ClpS from Campylobacterales is the target here, a small adapter protein that delivers substrates to the ATP-dependent Clp protease. The site addressed by the binder, a nanobody, was mostly helical. It offered hydrophobic side chains (Met33, Val37, Met41, Phe48, Ile56), the histidines His52 and His59, the acidic Asp34 and Asp38, and the basic Lys42 and Arg60. A neighbouring loop supplied the polar Asn27, Asp28 and Asp29.

Target sequence: MATKHEHSTQLNILVEHPKQYNVFLLNDDYTSMDFVVDILMKLFRRNFQEAHAIMIEVHRSGRGLCGVYPYEVAETKVHQVGTLARENGFPLKAVMEEA

Starting nanobody: EVQLVESGGGVVQPGGSLRLSCAASGFTFSESYMYWYRQAAGIERELIASINSSGKARYVDSVKGRFTISRDNSENTMYLQMNSLRAEDTGLYYCARLEFRGRYGFFSPDSLRFYWGQGTLVTVSS

The predicted pose of the binder on its target:
Amino acid sequence: MATKHEHSTQLNILVEHPKQYNVFLLNDDYTSMDFVVDILMKLFRRNFQEAHAIMIEVHRSGRGLCGVYPYEVAETKVHQVGTLARENGFPLKAVMEEA
Amino acid sequence: EVQLVESGGGVVQPGGSLRLSCAASGFTFSESYMYWYRQAAGIERELIASINSSGKARYVDSVKGRFTISRDNSENTMYLQMNSLRAEDTGLYYCARLEFRGRYGFFSPDSLRFYWGQGTLVTVSS
């Protein structure tokens, strides 16, 4: 047994899940409701019923939870929202925060 | 005053068809985002379909392929064609309009407003 692997505390965190991050869409007055539903369905893989409910929550609460992901996936989702929104002429933004 | 009046409900056998109408007034229908919802006894009102101002339609999975939403902006009327009806489609069908009221940077508890019609009853029974 190698001494570097003797630090089994690093290896014994086998059931510890990676830190999870909430990804939210932020409300604005310019992005169409239809585009928000599209983003939720295509990028966050929500069905129509779920996407519609989240879209309403974005307007009602100022932000809506799109999904929960490990750091790298959450970061990618945030960047993809920004890219797709700008490509379609909308100011829509997403943010992430530790869950 | 916003008014939404549903019609076309009735009693049909399983596998049958109905066409619902929603006559709208009191707002600019051609610019509106419109919805069909339904409510079975003992259940919360559920989303069925939406149609945007340009006629783009979306459906929940349970009705996809059987129901078709459409609009006629010259008649201020939205429709729901329901085919291959099933017993679980029984319920009170509502048209709805969603209006965004809280603009430009401030959250309001009433920032979204739904307007509902009175509903039209659909019963699928043998």

Nothing was measured: every complex was a predicted structure, and every effect on binding was judged from its computed interface. Residues are numbered sequentially along each chain, not by an antibody scheme. Each step made one change to the running best, initially the starting nanobody, and was compared with it.

The first step was F107L, in the binder's CDR3 loop, where the phenylalanine rested against target Ser61. The prediction put the variant level with the start, so Phe107 stayed. Leucine only grazed target Asn27, His59, Ser61 and Gly62, and binder Tyr104 stopped packing against target Asp29. The aromatic ring at 107 apparently contributed little that mattered.

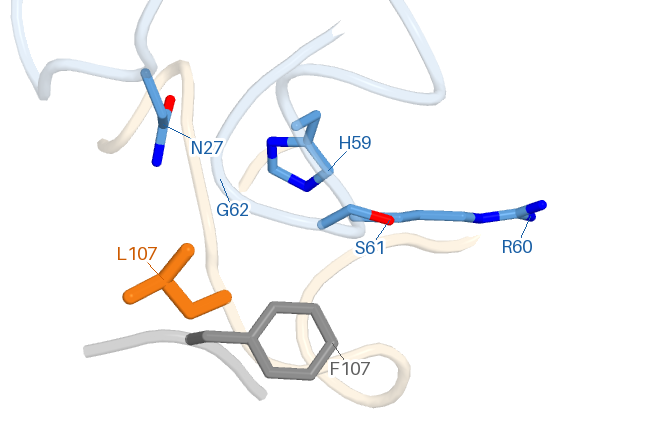
F107L is shown with target Asn27, His59, Arg60, Ser61 and Gly62, with the old side chain in gray, the new one in orange and target residues in blue. These views use one predicted model apiece and draw its polar contacts as dashes; only those that persist from model to model count as bonds in the text.

F107E replaced the same ring, beside target Ser61, with a negatively charged side chain. This too came out about even and was not kept. Glutamate found no lasting partner, while binder Tyr33 lost its hydrogen bond to target Asp34 and binder Tyr104 its packing against target Asp29. Tolerance of both a hydrophobic and an acidic replacement suggested that position 107 was peripheral.

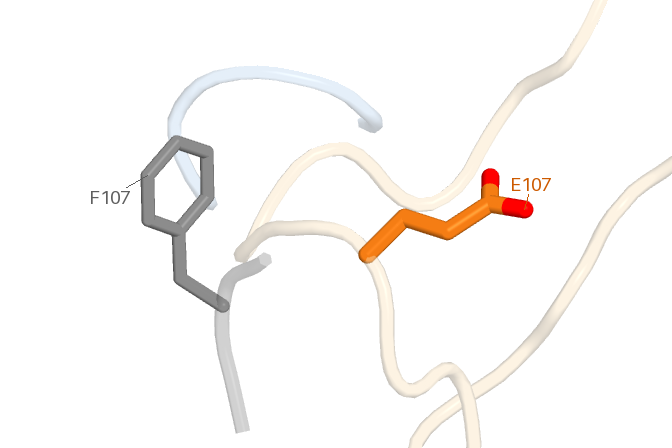
F107E is shown with the old binder laid onto the new pose and no target residue near enough to draw.

F100Y added a hydroxyl to a CDR3 phenylalanine that lay against target His59. The variant came out ahead in the prediction and became the running best. Tyr100 kept the His59 contact, packed against target Asp29 and hydrogen-bonded to target Asn27 and Asp29. Elsewhere, binder Phe107 reached target Asn27 and the backbone of binder Leu112 bonded to target Arg60, although binder Tyr33 lost its bond to target Asp34. The likely advantage was that tyrosine preserved the ring's packing while offering a partner to the target's polar loop.

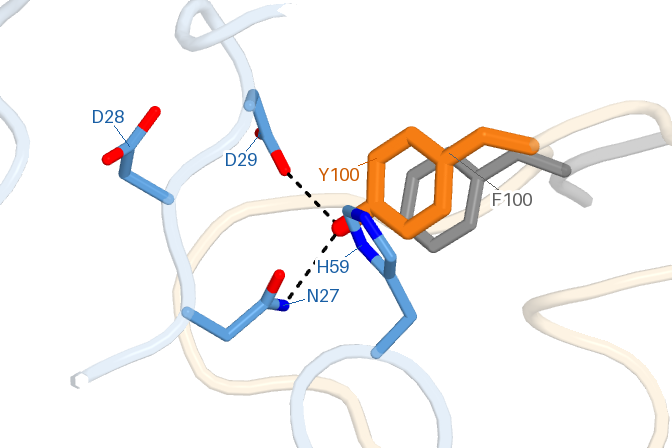
F100Y is shown with target Asn27, Asp28, Asp29 and His59.

L98G removed the side chain of a CDR3 leucine that touched target Met33. It came out behind in the prediction, and Leu98 was retained. Glycine made no stable contact, and the binder shifted its pose. Binder Glu99 now met target Ser32 and Met33, but binder Tyr100 lost its hydrogen bonds to the target loop and binder Lys56 its salt bridge to target Asp34. Glycine both empties space and loosens a backbone, so the leucine had probably helped seat CDR3.

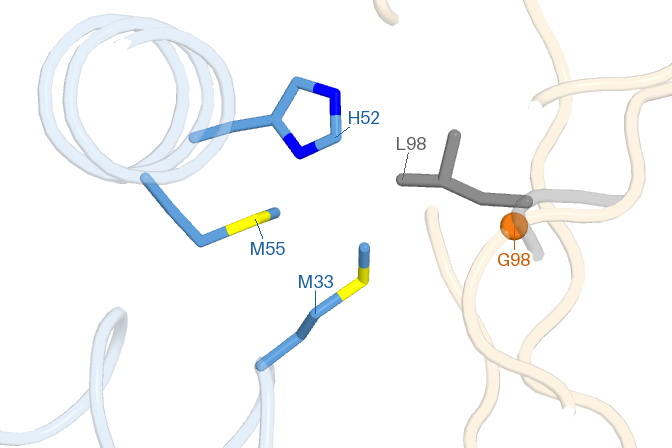
L98G is shown with target Met33, His52 and Met55.

R103K exchanged one positive side chain for another in CDR3, where the arginine only brushed target Asp29. The prediction hardly distinguished the two, and Arg103 stayed. Lysine had no persistent contact with the target. Presumably so marginal an interaction cost little to lose.

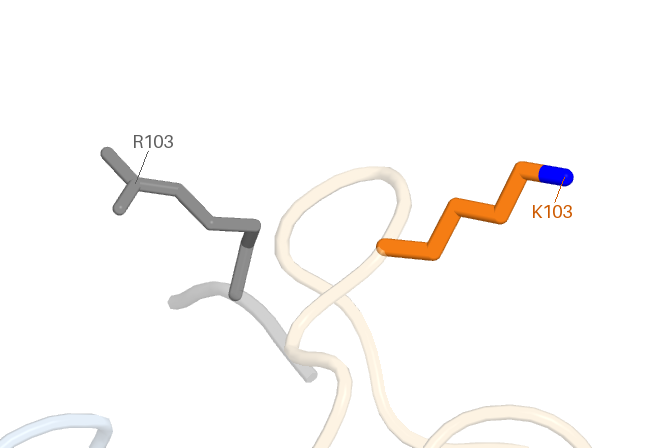
R103K is shown with the old binder superimposed on the new pose and no target residue within drawing range.

The next step, K56H, altered a CDR2 lysine that formed salt bridges with target Asp34 and Asp38. The result was level with the running best, which kept its lysine. Histidine did not engage the target steadily, but binder Asn52 gained a hydrogen bond to target Asp34. That bond may have compensated, or the bridges may have been worth little, as is common where water competes for surface charges.

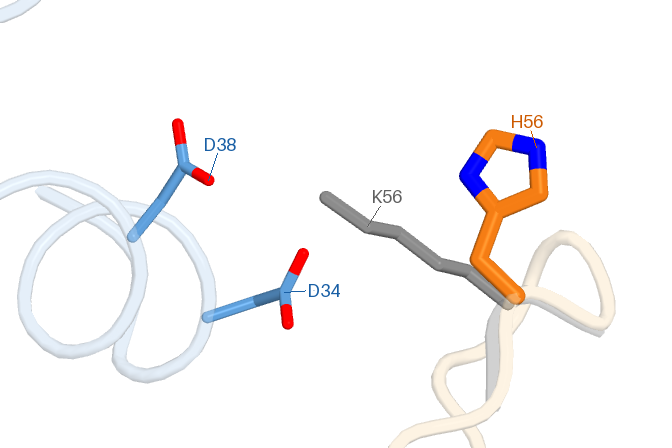
K56H is shown with target Asp34 and Asp38.

Y104A cut a CDR3 tyrosine down to alanine. In the running best, this residue hydrogen-bonded to target Asp29 through its backbone. The prediction placed the alanine variant ahead, and the change was carried forward alongside F100Y. The backbone bond survived, since it needed no particular side chain. Binder Asn52 gained a bond to target Asp34 and binder Leu112 touched target Met33, while binder Lys56 lost its bridge to Asp34 and came near target Lys42. Removing a dispensable ring may have let the binder settle differently, though these mixed contacts gave no clear explanation.

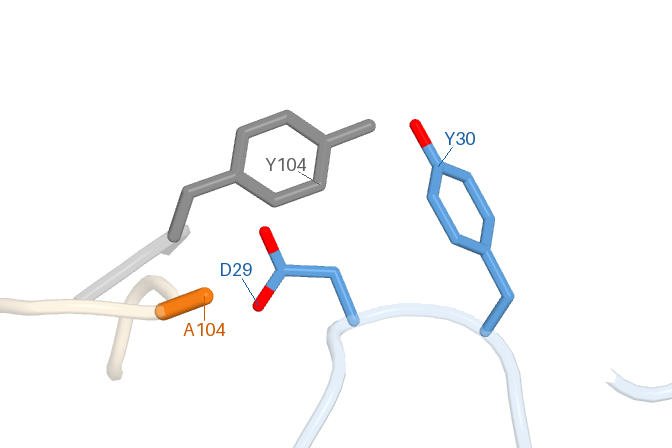
Y104A is shown with target Asp29 and Tyr30.

K56R returned to the CDR2 lysine, now paired with target Asp38 and close to the like charge of target Lys42. Arginine came out behind in the prediction and was dropped. Yet it bridged to both target Asp34 and Asp38, binder Arg58 gained a bond to the Asp34 backbone, and binder Val60 touched target Gln49. The contacts did not explain the outcome: a richer-looking interface need not rank higher.

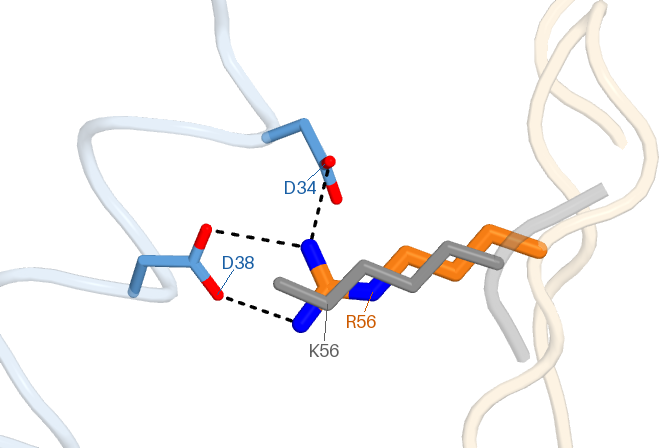
K56R is shown with target Asp34 and Asp38.

Y100F took the hydroxyl off binder Tyr100, which hydrogen-bonded to target Asn27 and Asp29 and lay against Asp29 and His59. This variant fell far behind in the prediction, so the tyrosine stayed. Phenylalanine kept the packing but could not make the hydrogen bonds. The backbones of binder Ser108 and Pro109 also lost their bonds to target Arg60, and binder Leu112 left target Met33, although binder Ser111 gained a bond to the target His59 backbone. Together with F100Y, this reversal pointed to the hydroxyl as an anchor for CDR3.

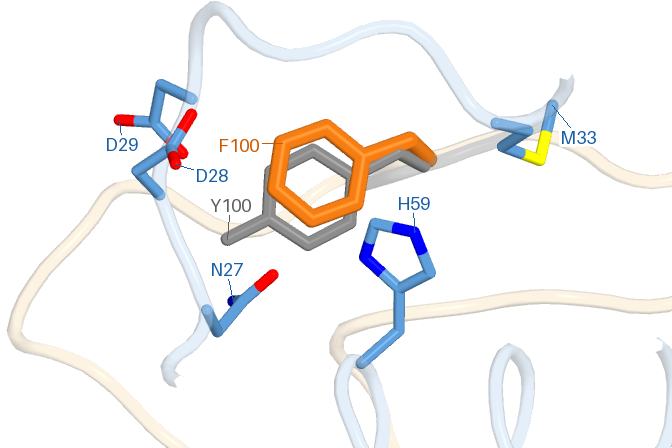
Y100F is shown with target Asn27, Asp28, Asp29, Met33 and His59.

Y100R put a long, charged side chain in place of the same tyrosine, with its contacts to target Asn27, Asp29 and His59. The two designs came out roughly tied, and Tyr100 remained. Arginine packed against target His59 and hydrogen-bonded to it and to the backbone of target Thr31. Meanwhile, binder Lys56 moved away from target Lys42 and binder Leu112 from target Met33. Position 100 thus seemed to need packing combined with hydrogen bonding, which tyrosine and arginine could supply and phenylalanine could not.

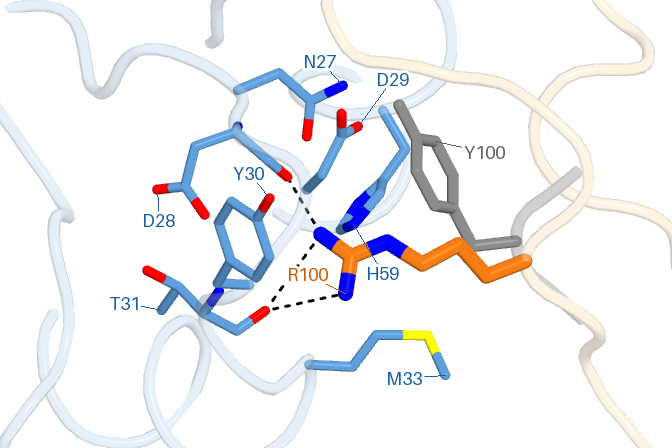
Y100R is shown with target Asn27, Asp28, Asp29, Tyr30, Thr31, Met33 and His59.

G102A added a methyl group to a CDR3 glycine that made only glancing contact with target Asp29. In the prediction it came out far behind, and Gly102 was kept. Alanine had no steady partner, and the backbones of binder Pro109 and Leu112 lost their hydrogen bonds to target Arg60. Glycine can adopt backbone angles that are costly for other residues, so it may have permitted a loop shape on which those distant contacts depended.

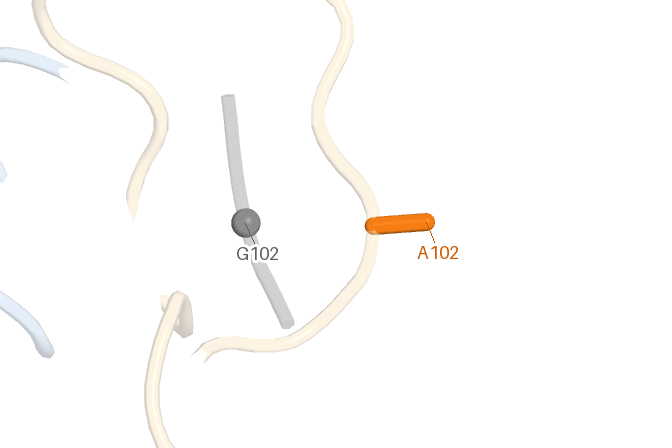
G102A is shown with the old binder overlaid on the new pose and no target residue close enough to appear.

Y33L changed a CDR1 tyrosine that lay against target Met33 and Asp34 and hydrogen-bonded to the latter. Leucine came out ahead in the prediction, making Y33L+F100Y+Y104A the running best. It retained only the packing against target Asp34, and the backbone of binder Leu112 lost its bond to target Arg60. These losses did not account for the gain. Possibly the smaller side chain fitted more easily beside an aspartate already served by binder Asn52 and Arg58.

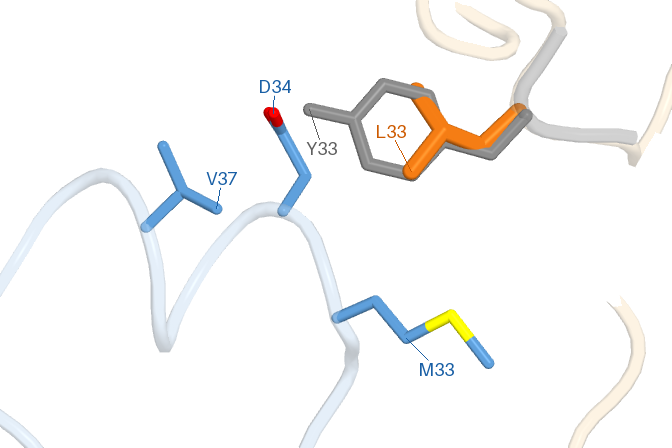
Y33L is shown with target Met33, Asp34 and Val37.

K56R was then tried on this new background, where the lysine still paired with target Asp38 near target Lys42. This time the prediction showed no real difference, and Lys56 stayed. Arginine reproduced both the salt bridge and the approach to a like charge. The effect of this change evidently depended on its surroundings, although neither background favored it.

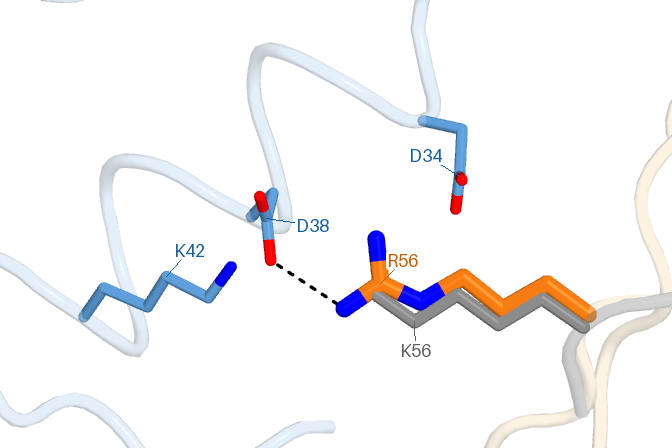
K56R is shown with target Asp34, Asp38 and Lys42.

R58Y replaced a CDR2 arginine that formed salt bridges with target Asp34 and Asp38 and stretched across Val37, Asp38, Met41 and Phe48. The variant came out behind in the prediction and was set aside. Tyrosine hydrogen-bonded to target Asp38 and still touched Met41 and Phe48, while binder Leu33 and Asn52 gained packing against target Met33 and Asp34, respectively. Arginine probably suited this spot because its charged tip matched the acids while its long chain covered the hydrophobic surface beside them. A neutral ring could do only part of that job.

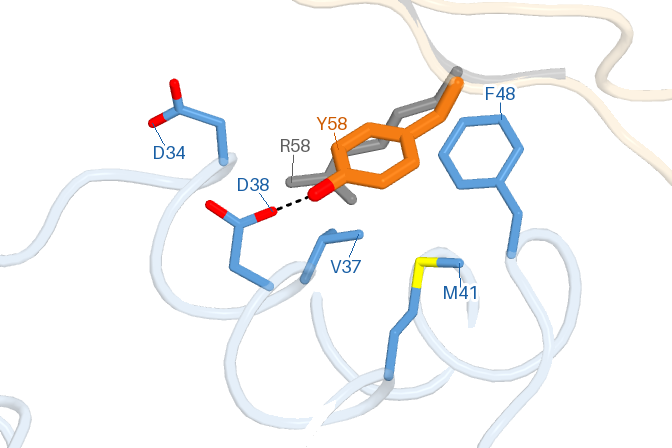
R58Y is shown with target Asp34, Val37, Asp38, Met41 and Phe48.

L112D introduced an acid where a CDR3 leucine nestled against target Ile56, His59 and Arg60. The prediction put it behind the running best, which kept Leu112. Aspartate still touched target His59 and Arg60 and formed a salt bridge with the arginine, but it lost Ile56. Binder Tyr100 gave up its contacts with target Asn27 and Asp29 and met Met33, while binder Phe107 reached target Val36 and Met55. The new charge pair apparently could not repay the lost hydrophobic contact and the rearrangement of CDR3.

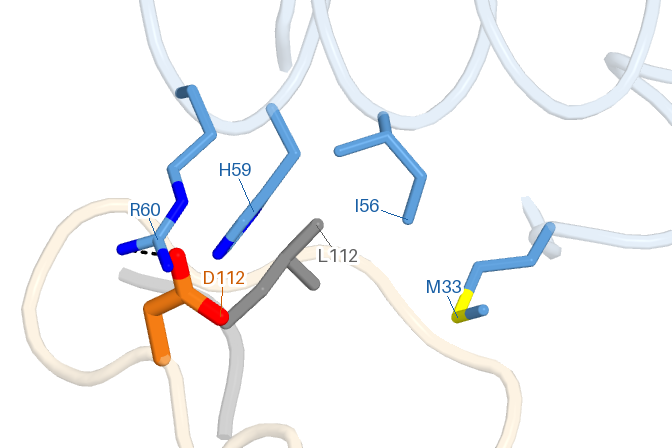
L112D is shown with target Met33, Ile56, His59 and Arg60.

S108R placed a large positive side chain at a CDR3 serine that scarcely reached target Arg60. It came out neither ahead nor behind and was not adopted. The arginine likewise only skimmed Arg60, so the like charges could probably stay clear of each other.

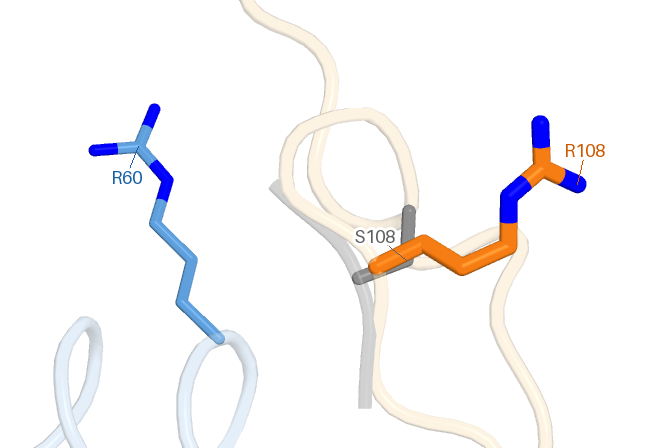
S108R is shown with target Arg60.

S50Y enlarged a CDR2 serine that lightly touched target Phe48. Tyrosine finished behind in the prediction, leaving Ser50 in place. It hydrogen-bonded to target Asp34 and packed against Asp34, Val37, Phe48 and His52, but its neighbours changed partners. The hydrogen bond to target His52 passed from binder Tyr37 to binder Tyr35, binder Asn52 lost its bond to target Asp34, and binder Lys56 switched from target Asp38 to Asp34. The bulky ring seemed to win its own contacts by disturbing an established network.

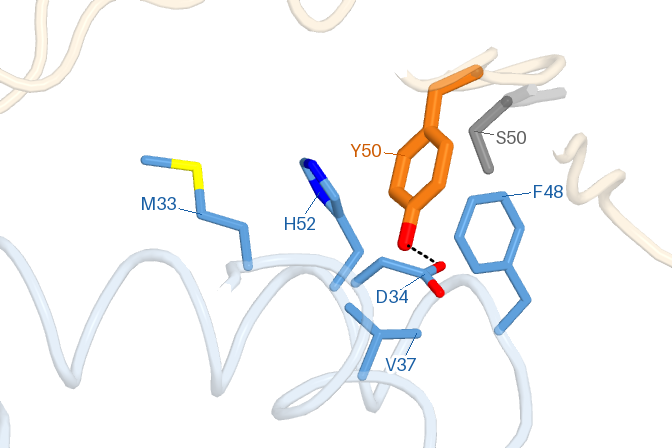
S50Y is shown with target Met33, Asp34, Val37, Phe48 and His52.

S108D put a negative charge on binder position 108, where serine had only slight contact with target Arg60. The prediction was essentially unchanged, and the serine was kept. Aspartate merely grazed Arg60, forming no salt bridge. Binder Ser111 gained a bond to the target His59 backbone, and binder Phe107 lost contact with target Gly62. With either charge tolerated, this side chain probably faced mostly toward solvent.

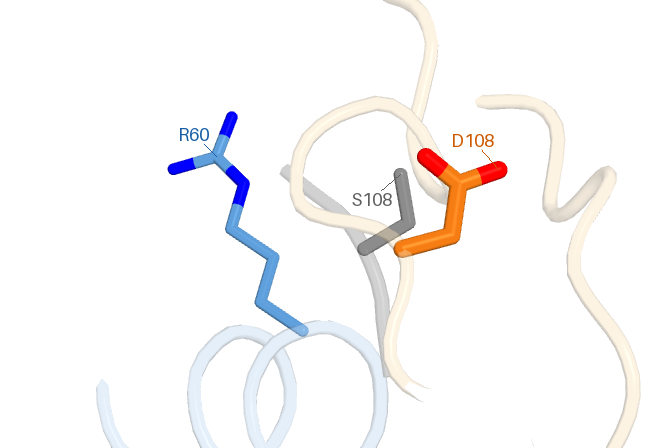
S108D is shown with target Arg60.

The best design overall was Y33L+F100Y+Y104A. It came out far ahead of the starting nanobody in the prediction, and its interface was modelled with confidence.

Final nanobody: EVQLVESGGGVVQPGGSLRLSCAASGFTFSESLMYWYRQAAGIERELIASINSSGKARYVDSVKGRFTISRDNSENTMYLQMNSLRAEDTGLYYCARLEYRGRAGFFSPDSLRFYWGQGTLVTVSS

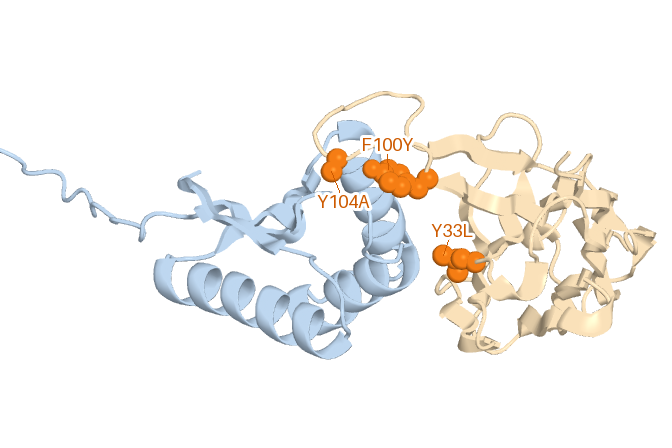
The whole final complex is shown with the target in pale blue, the binder in pale orange and the side chains changed by Y33L+F100Y+Y104A as orange spheres.

Against this target, the predictions favored a side chain at binder position 100 that both packed against target His59 and made hydrogen bonds, with tyrosine retained and arginine about as good. They favored hydrophobic side chains at binder 98 and 112, against target Met33 and Ile56, and arginine at binder 58, facing target Asp34 and Asp38. Smaller residues did better at several binder positions: glycine at 102, serine at 50, alanine at 104 and leucine rather than tyrosine at 33. Binder Tyr35, Tyr37, Leu47 and Phe114 covered the target's Phe48, His52 and Ile56 surface, but were never varied.

Binder positions 103, 107 and 108 tolerated the changes tried, and nothing tested at 56 improved on lysine. The changes to avoid, according to the predictions, were above all the loss of hydrogen bonding at 100 and alanine in place of Gly102, followed by stripping the side chain from 98, placing an acid at 112, trading the charge at 58 for a ring, and crowding position 50.